Minibinder substitutions against a DUF3077 domain-containing protein

The target was a DUF3077 domain-containing protein.

Target sequence: MTDRKKPRDSSEPLKTSGIGSFGEGIGGRIDDRLFRTTAGHDLDYALEQSTVLMSCVHKLTLQAAVDQDYTLVWAAHYLSGMAKALVEDVAHVMAAGAPDSEGKLAP

Starting binder sequence: SALDDFFDISEEEMYEIGEDSNEGKMTPRVREYLRKVKEFLLEMIGELPEFAEEFKEAIEIIESLN

Predicted structure:
């Protein structure tokens, strides 16, 4: 019997768990969040996508300030929420060591 | 990737951070990457204060991994 009891440092890589939520309204209310990461994705892929999203946000926040355009502010918010939720999910599974099957989504 | 220029992280380094993360290993380079993400989130709190709550939430999780 191998170290299947705990997949940490074991034969299977960690995957996202789908706990990263984002997209809240003004004032930071968790109940307003409409979006969540999905479970079963490689962590390296999730981190790569998060870095791309953060680059986009940086450009959008500069443009939103120049234009004083709240549509650009909302765009930056949702994209930064995506990046935040991906990193949150990755950090969560690394701390907890809770690898899920790709089919363990809770519809 | 294109974001490597923004975070000043080479494509090769990002690949290694990803592999460490896949294996659940909190290596120094993973910790440094998470520190850069934390700095970004802190900047976003300053730029988008009306959305600060979810950024602070992620910062707390990153800090818990020390």
């Amino acid at each position: 019997m191998t170290d299947r009891k705990k997949p940490r440092d074991s034969s299977e890589p960690l995957k996202t768990s789908g706990i990263g939520s984002f997209g809240e309204g003004i004032g930071g209310r968790i109940d307003d969040r409409l979006f969540r990461t999905t479970a079963g994705h490689d962590l390296d892929y999730a981190l790569e996508q998060s870095t791309v999203l953060m680059s986009c946000v940086h450009k959008l926040t500069l443009q939103a300030a120049v234009d004083q355009d709240y549509t650009l502010v909302w765009a930056a918010h949702y994209l930064s929420g995506m990046a935040k939720a991906l990193v949150e999910d990755v950090a969560h599974v690394m701390a907890a060591g809770a690898p899920d099957s790709e089919g363990k989504l809770a519809p | 990737s294109a974001l490597d220029d923004f975070f000043d992280i080479s494509e090769e380094e990002m690949y290694e951070i990803g592999e460490d993360s896949n294996e659940g290993k909190m290596t120094p380079r993973v910790r440094e990457y998470l520190r850069k993400v934390k700095e970004f989130l802190l900047e976003m709190i300053g730029e988008l204060p009306e959305f600060a709550e979810e950024f602070k939430e992620a910062i707390e999780i990153i800090e818990s991994l020390n």

All structures and statements about binding here came from computation, not from experimental measurement.

The first mutant changed binder Glu54 to Phe and was expected to reduce affinity sharply. In the starting design, this third-helix glutamate lay against target Phe22, Glu24 and Lys84 and hydrogen-bonded to the backbone of Gly23. The mutant could not be placed on the target with confidence. A bulky ring with no polar group probably suited this partly charged site poorly, even though it removed a negative charge near Glu24.

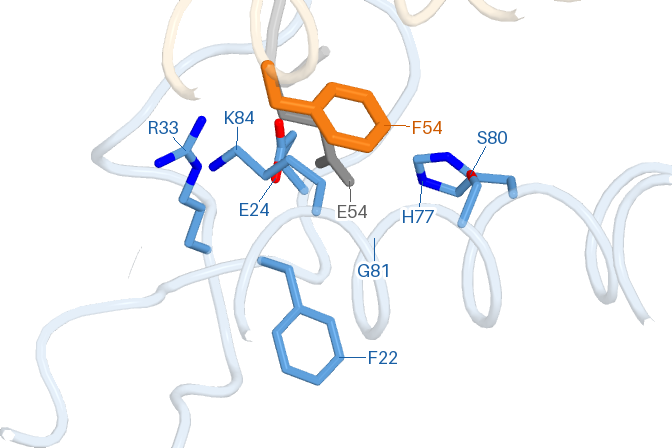
Glu54 to Phe near target Phe22, Glu24 and Lys84, with the old side chain in gray, the new one in orange and target residues in blue. In every panel, a dashed line is a polar contact in that particular model; some don't hold up in repeat predictions, and the text doesn't count them.

Combining Asn22 to Tyr with Glu50 to Arg gave a large expected reduction in affinity. Asn22, in the binder's first helix, had paired its backbone with that of target Leu14 and hydrogen-bonded to the Leu43 and Asp44 backbone and the Asp44 side chain. Glu50, in a loop, had only grazed target Gly28 and Tyr70. No reliable complex emerged. Disruption of the asparagine's network was the likelier cause, but the substitutions were not tested separately.

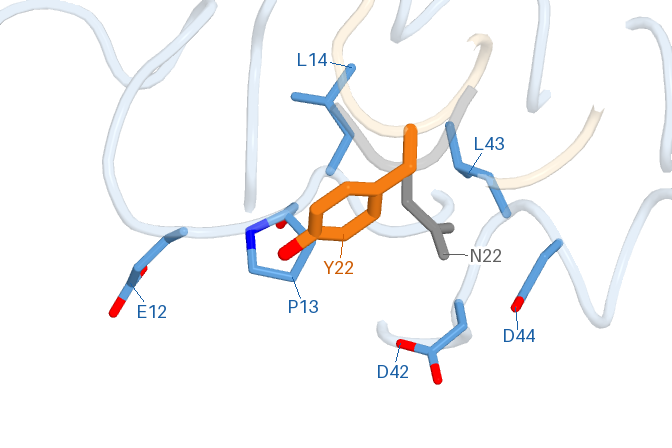
Asn22 to Tyr, overlaid on the earlier pose, beside target Leu14, Leu43 and Asp44.

Asn22 to Gly together with Glu57 to Gln was also expected to reduce affinity greatly. Glycine left no side chain to bond with target Leu43 and Asp44, while neutral glutamine could not keep the salt bridges from third-helix Glu57 to target Arg33 and Lys84. The binding mode became uncertain, and either loss could have been responsible.

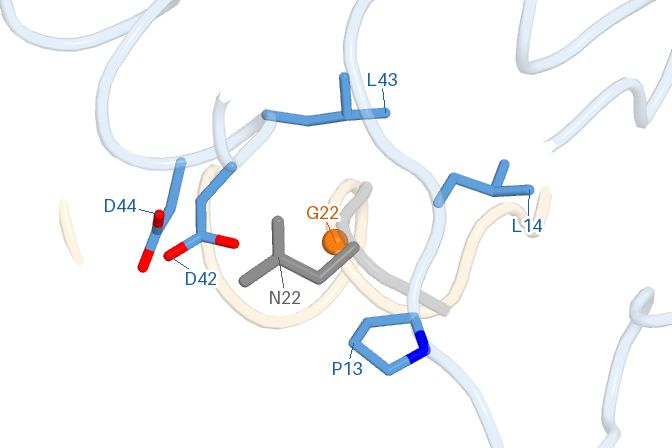
Asn22 to Gly, overlaid on the earlier pose, beside target Leu14, Leu43 and Asp44.

Leu3 to Ile was expected to enhance affinity, and this mutant became the working design. In the binder's N-terminal loop, leucine had touched target Thr51 and Val52, whereas isoleucine touched only Thr51. The side chain stayed hydrophobic and moved its branch closer to the backbone, but the contacts did not explain the gain.

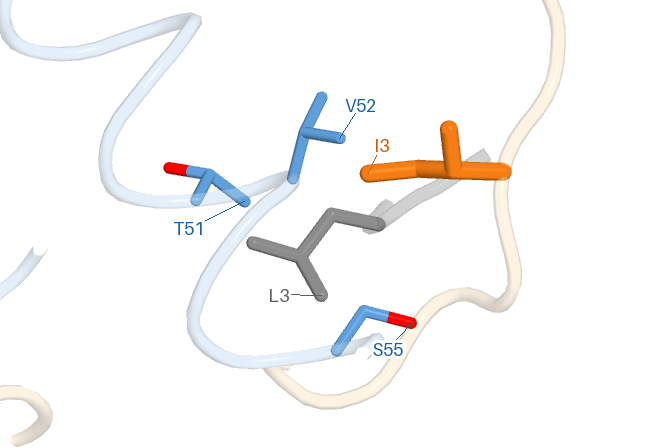
Leu3 to Ile near target Thr51 and Val52, with the old binder overlaid on the new pose.

With Asn22 to Glu and Phe40 to Arg added to that design, expected affinity dropped steeply. Asn22 had kept its hydrogen bonds and also touched target Pro13, while Phe40, in the second helix, had covered target Met54 and Val57. The mutant had no dependable placement. Both substitutions were plausible liabilities, since one put an acid beside target Asp44 and the other put a charge on a hydrophobic patch.

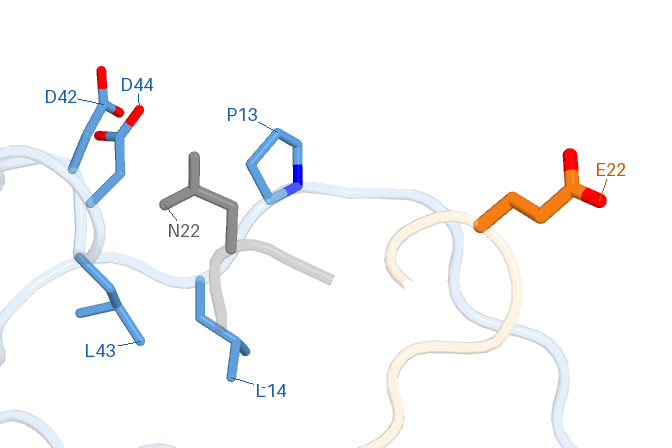
Asn22 to Glu, overlaid on the earlier pose, beside target Pro13, Leu14, Leu43 and Asp44.

Glu53 to Trp was expected to reduce affinity and was not kept. The glutamate, in the third helix, had no consistent target partner, while tryptophan reached target Gly28. Binder Glu19 also ceased to lie near the like-charged target Asp44. Neither change looked harmful, so the contacts left the decline unexplained.

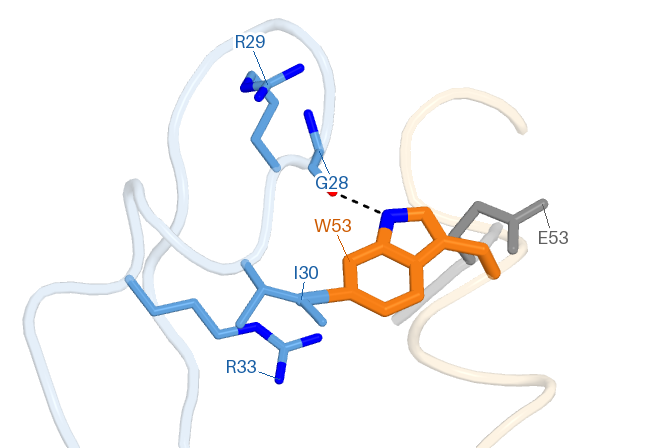
Glu53 to Trp near target Gly28, Arg29, Ile30 and Arg33.

Glu54 to Phe, now on the Ile3 background, again brought a large expected reduction in affinity. Here the glutamate had contacted target Phe22 and Lys84 and hydrogen-bonded to the Gly23 backbone. Phenylalanine once more left the complex poorly defined, supporting the inference that this site did not tolerate a large nonpolar ring.

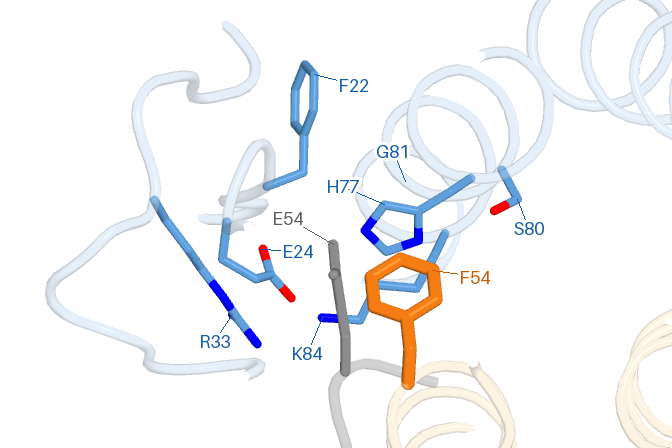
Glu54 to Phe among target Phe22, Glu24, Arg33 and Lys84.

Leu48 to Phe was expected to enhance affinity substantially and joined Ile3 in the working design. From the loop between the binder's second and third helices, leucine had touched target His77, and phenylalanine reached both His77 and Ala76. Along the third helix, binder Ala58 gained contact with target Glu88 and Leu65 with Met94, while Ile61 lost Glu88. Fuller engagement of the surface around His77 probably helped, perhaps along with a small resettling of that helix.

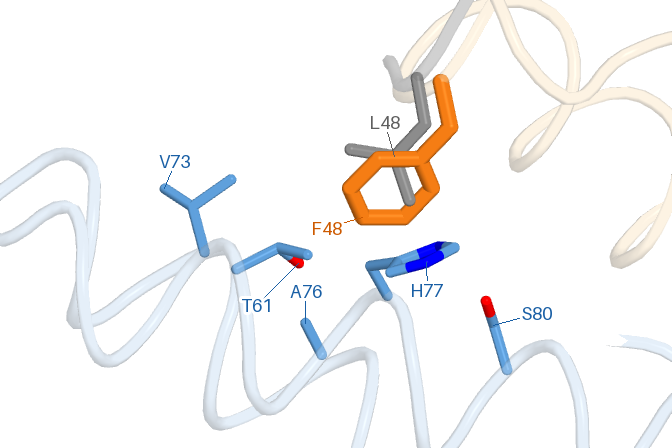
Leu48 to Phe near target Val73, Ala76, His77 and Ser80.

Expected affinity was essentially unchanged by Asp4 to Glu. Neither acid made a lasting contact with the target from this position in the N-terminal loop, so the extra methylene apparently had nothing to act on. The working design kept Asp4.

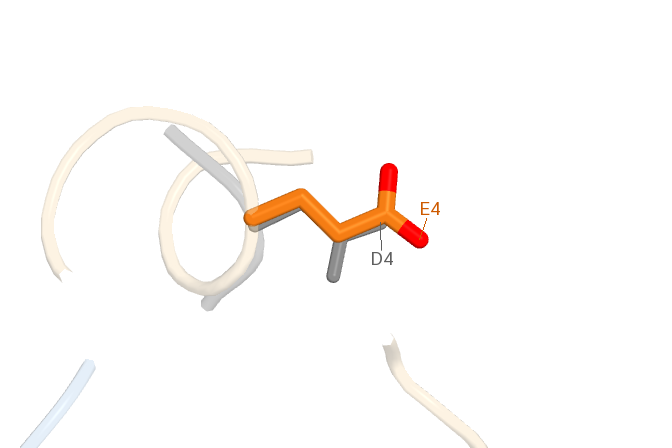
Asp4 to Glu, with no target residue close enough to be drawn.

The pair Val37 to Ala and Phe51 to Tyr was expected to enhance affinity, and both were carried forward. In the second helix, valine had touched target Met54 and Val87, and alanine kept only Val87. Tyrosine, in the loop before the third helix, lay against target His77 as phenylalanine had. Binder Val30 newly reached target Met94, and Phe40 reached Ser80. The smaller, helix-favoring alanine may have let the second helix sit closer, although its share of the gain could not be separated from the tyrosine's.

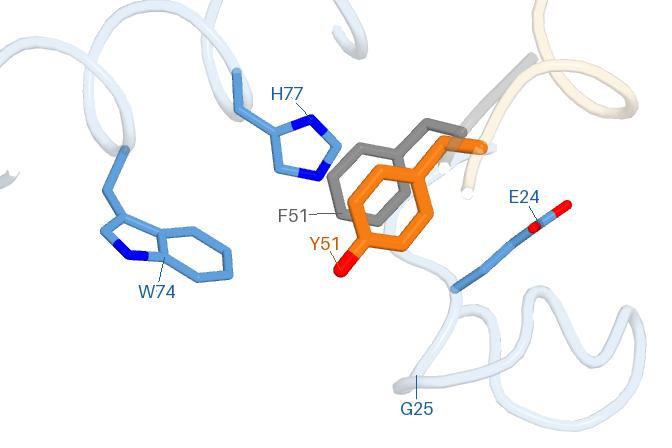
Phe51 to Tyr near target Glu24, Gly25, Trp74 and His77.

A mutant carrying Phe6 to Leu and Phe48 to Leu was expected to reduce affinity severely. The ring of Phe6, in the N-terminal loop, had rested on target His58, and that of Phe48 on Ala76 and His77. With both replaced, no convincing complex was modelled. Leucine had already fared worse at position 48, so the result did not establish how much Phe6 mattered.

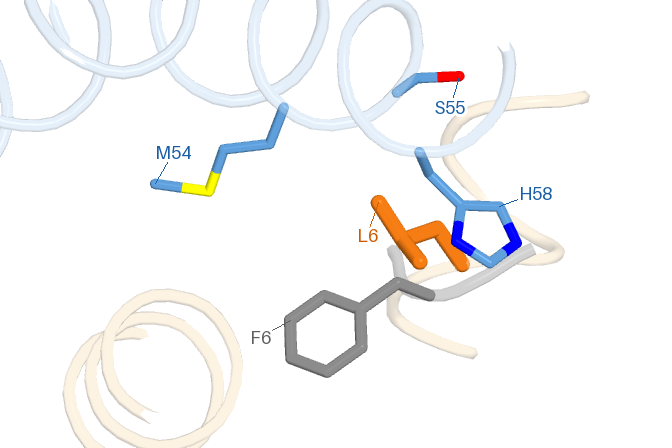
Phe6 to Leu near target Met54, Ser55 and His58.

A large reduction in affinity was expected from Val30 to Trp. The valine, in the second helix, had made a compact hydrophobic contact with target Met94. The tryptophan mutant could not be positioned reliably, which suggested that there was too little room for an indole ring.

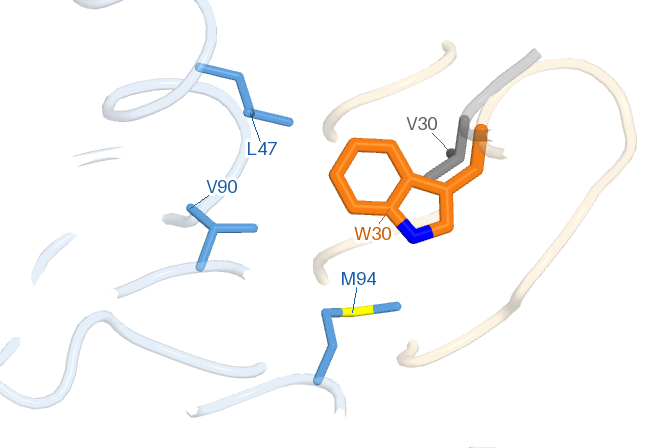
Val30 to Trp near target Leu47, Val90 and Met94.

Tyr33 to Leu was expected to reduce affinity markedly. This second-helix tyrosine had lain against target Leu47 while hydrogen-bonding to the Leu47 backbone and to Thr51. Leucine offered hydrophobic surface but neither the reach nor the hydroxyl, a likely reason why the mutant found no well-defined position on the target.

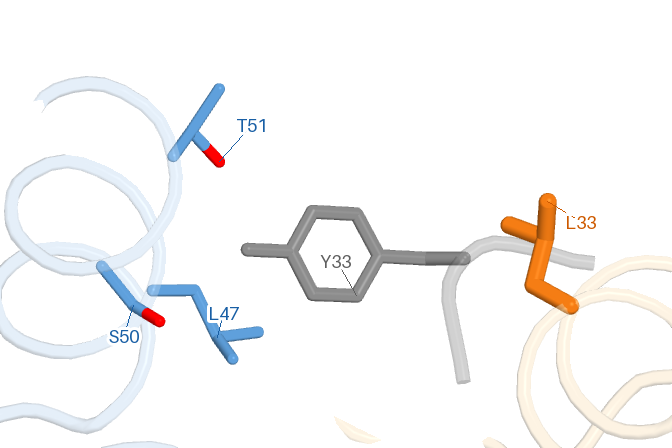
Tyr33 to Leu, overlaid on the earlier pose, beside target Leu47, Ser50 and Thr51.

Tyr33 to Met likewise carried a large expected reduction in affinity. Methionine kept the contact with target Leu47 but made neither hydrogen bond. Binder Ser21 also lost target Met94 and Phe40 lost Ser80, while Ile61 regained Glu88. Together with the leucine mutant, this implied that hydrophobic contact alone was not enough and that tyrosine's ring and hydroxyl served as an anchor.

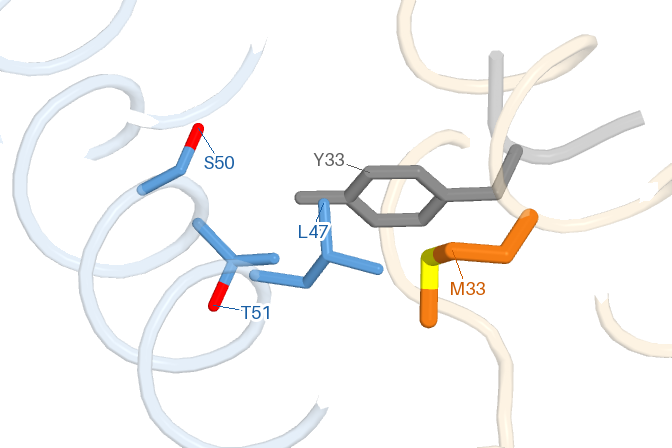
Tyr33 to Met near target Leu47, Ser50 and Thr51.

When Phe48 to Ile was paired with Glu54 to Lys, expected affinity fell heavily. Phe48 had covered target Ala76 and His77. Glu54 had touched target Phe22, Glu24 and Lys84, with a hydrogen bond from its own backbone to Lys84. The mutant's placement was uncertain. Isoleucine may have reached His77 poorly, and lysine may have been repelled by Lys84 despite complementing Glu24, but neither effect was isolated.

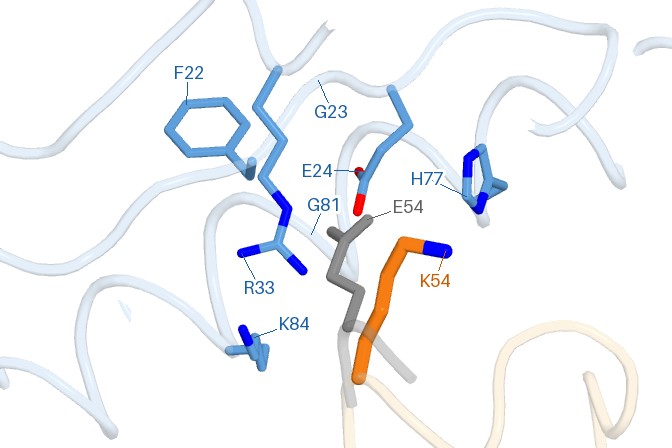
Glu54 to Lys among target Phe22, Glu24, Arg33 and Lys84.

Leu41 to Ile was expected to reduce affinity by a wide margin. Leucine, in the second helix, had rested against target Lys84, which isoleucine only brushed. New contacts from binder Glu54 to target Arg33 and from Ile61 to Glu88 did not compensate. Branching next to the backbone may have cost reach or disturbed the helix, though the contact changes looked small for so large an effect.

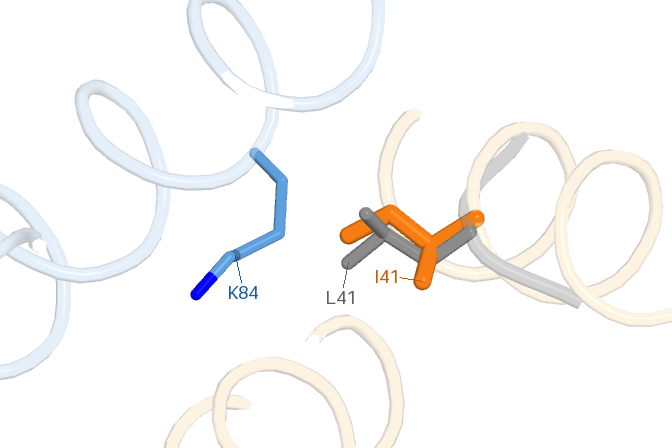
Leu41 to Ile beside target Lys84.

For Glu54 to Gln with Leu65 to Phe, the expectation was a strong reduction in affinity. Glutamine kept contact with target Glu24 and Lys84, including the backbone hydrogen bond, but lost Phe22. Late in the third helix, phenylalanine added target Met94 to leucine's contacts with Ala91 and Ala95. Meanwhile, binder Ser21 lost Met94, and the N-terminal loop rearranged: Ile3 replaced Phe6 at target His58, and Phe7 traded Thr51 for Ser55. Either the lost charge or the added bulk could have caused the decline.

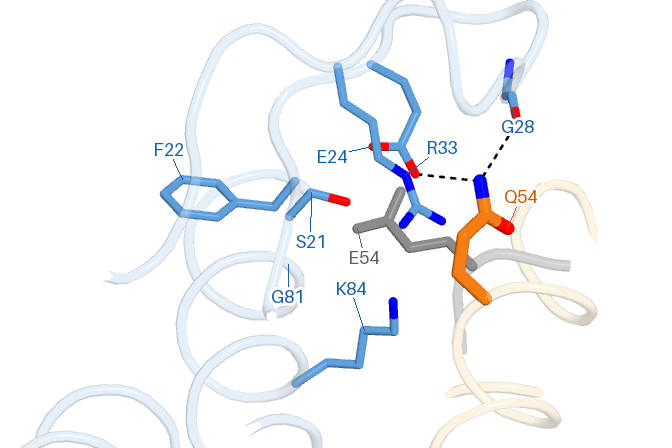
Glu54 to Gln among target Phe22, Glu24, Arg33 and Lys84.

Glu57 to Tyr was expected to reduce affinity. Tyrosine touched target Glu88 and removed the like-charge pairing with it, but gave up the salt bridges to Arg33 and Lys84. Binder Glu54 lost its backbone hydrogen bond to Lys84, and Ile61 exchanged target His92 for Glu88. The salt bridges were apparently worth more than the relief from repulsion.

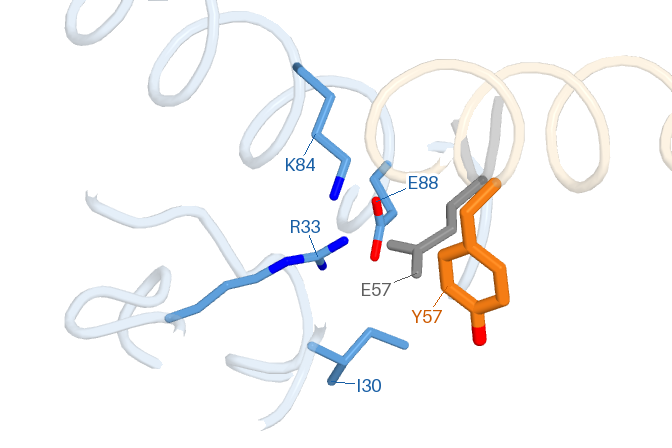
Glu57 to Tyr near target Arg33, Lys84 and Glu88.

Phe48 to Gln left expected affinity about level, and the working design retained phenylalanine. Glutamine lost target Ala76 but still touched His77 and formed hydrogen bonds to His77 and Ser80. Elsewhere, binder Glu54 gained target Arg33, Phe7 lost Thr51, and both Phe40 and Glu43 lost His58. The new hydrogen bonds seemed to offset the losses, suggesting that this site accepted polar as well as aromatic partners.

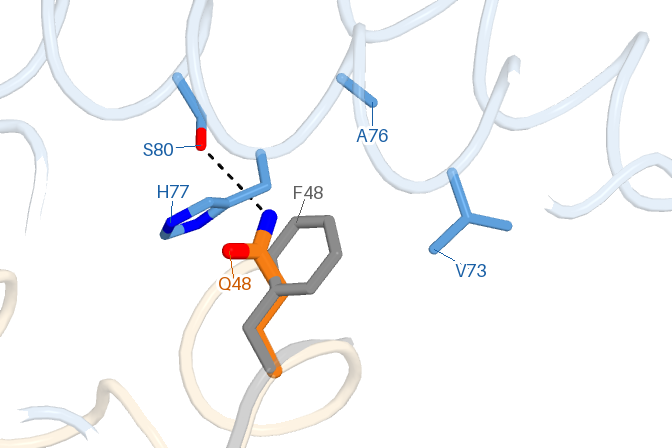
Phe48 to Gln near target Val73, Ala76, His77 and Ser80.

The best design overall carried Leu3 to Ile, Val37 to Ala, Leu48 to Phe and Phe51 to Tyr. It had a confidently modelled interface and was expected to bind far more tightly than the starting design.

Final binder sequence: SAIDDFFDISEEEMYEIGEDSNEGKMTPRVREYLRKAKEFLLEMIGEFPEYAEEFKEAIEIIESLN

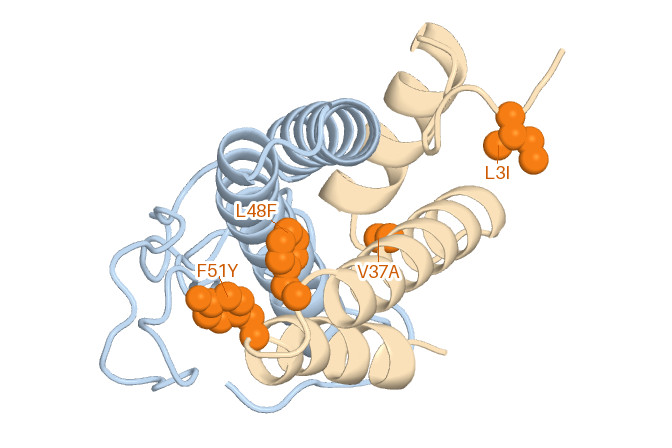
The final complex, with the target in pale blue, the binder in pale orange and the side chains that differ from the start as orange spheres.

The predictions favored a binder that combined broad hydrophobic contact with well-placed polar anchors. The nonpolar contacts included binder Phe7 and Phe40 on target Met54, Phe40 and Met44 on Val57, Ala37 and Ile62 on Val87, and Ile61 and Leu65 on Ala91, though none of these was tested alone. Single substitutions supported tyrosine at binder position 33 for target Leu47 and Thr51, a compact residue at 30 beside Met94, and leucine at 41 against Lys84. Target His77 was best served by phenylalanine or a hydrogen-bonding glutamine at position 48. Glutamates were preferred at binder positions 54 and 57, near target Lys84, with the latter also bridging to Arg33. Asn22 appeared worth keeping for its bonds to target Leu14, Leu43 and Asp44, although it was only ever replaced alongside another residue. The predictions disfavored large aromatics at binder positions 30, 53, 54 and 57, purely hydrophobic replacements for Tyr33, and isoleucine at 41.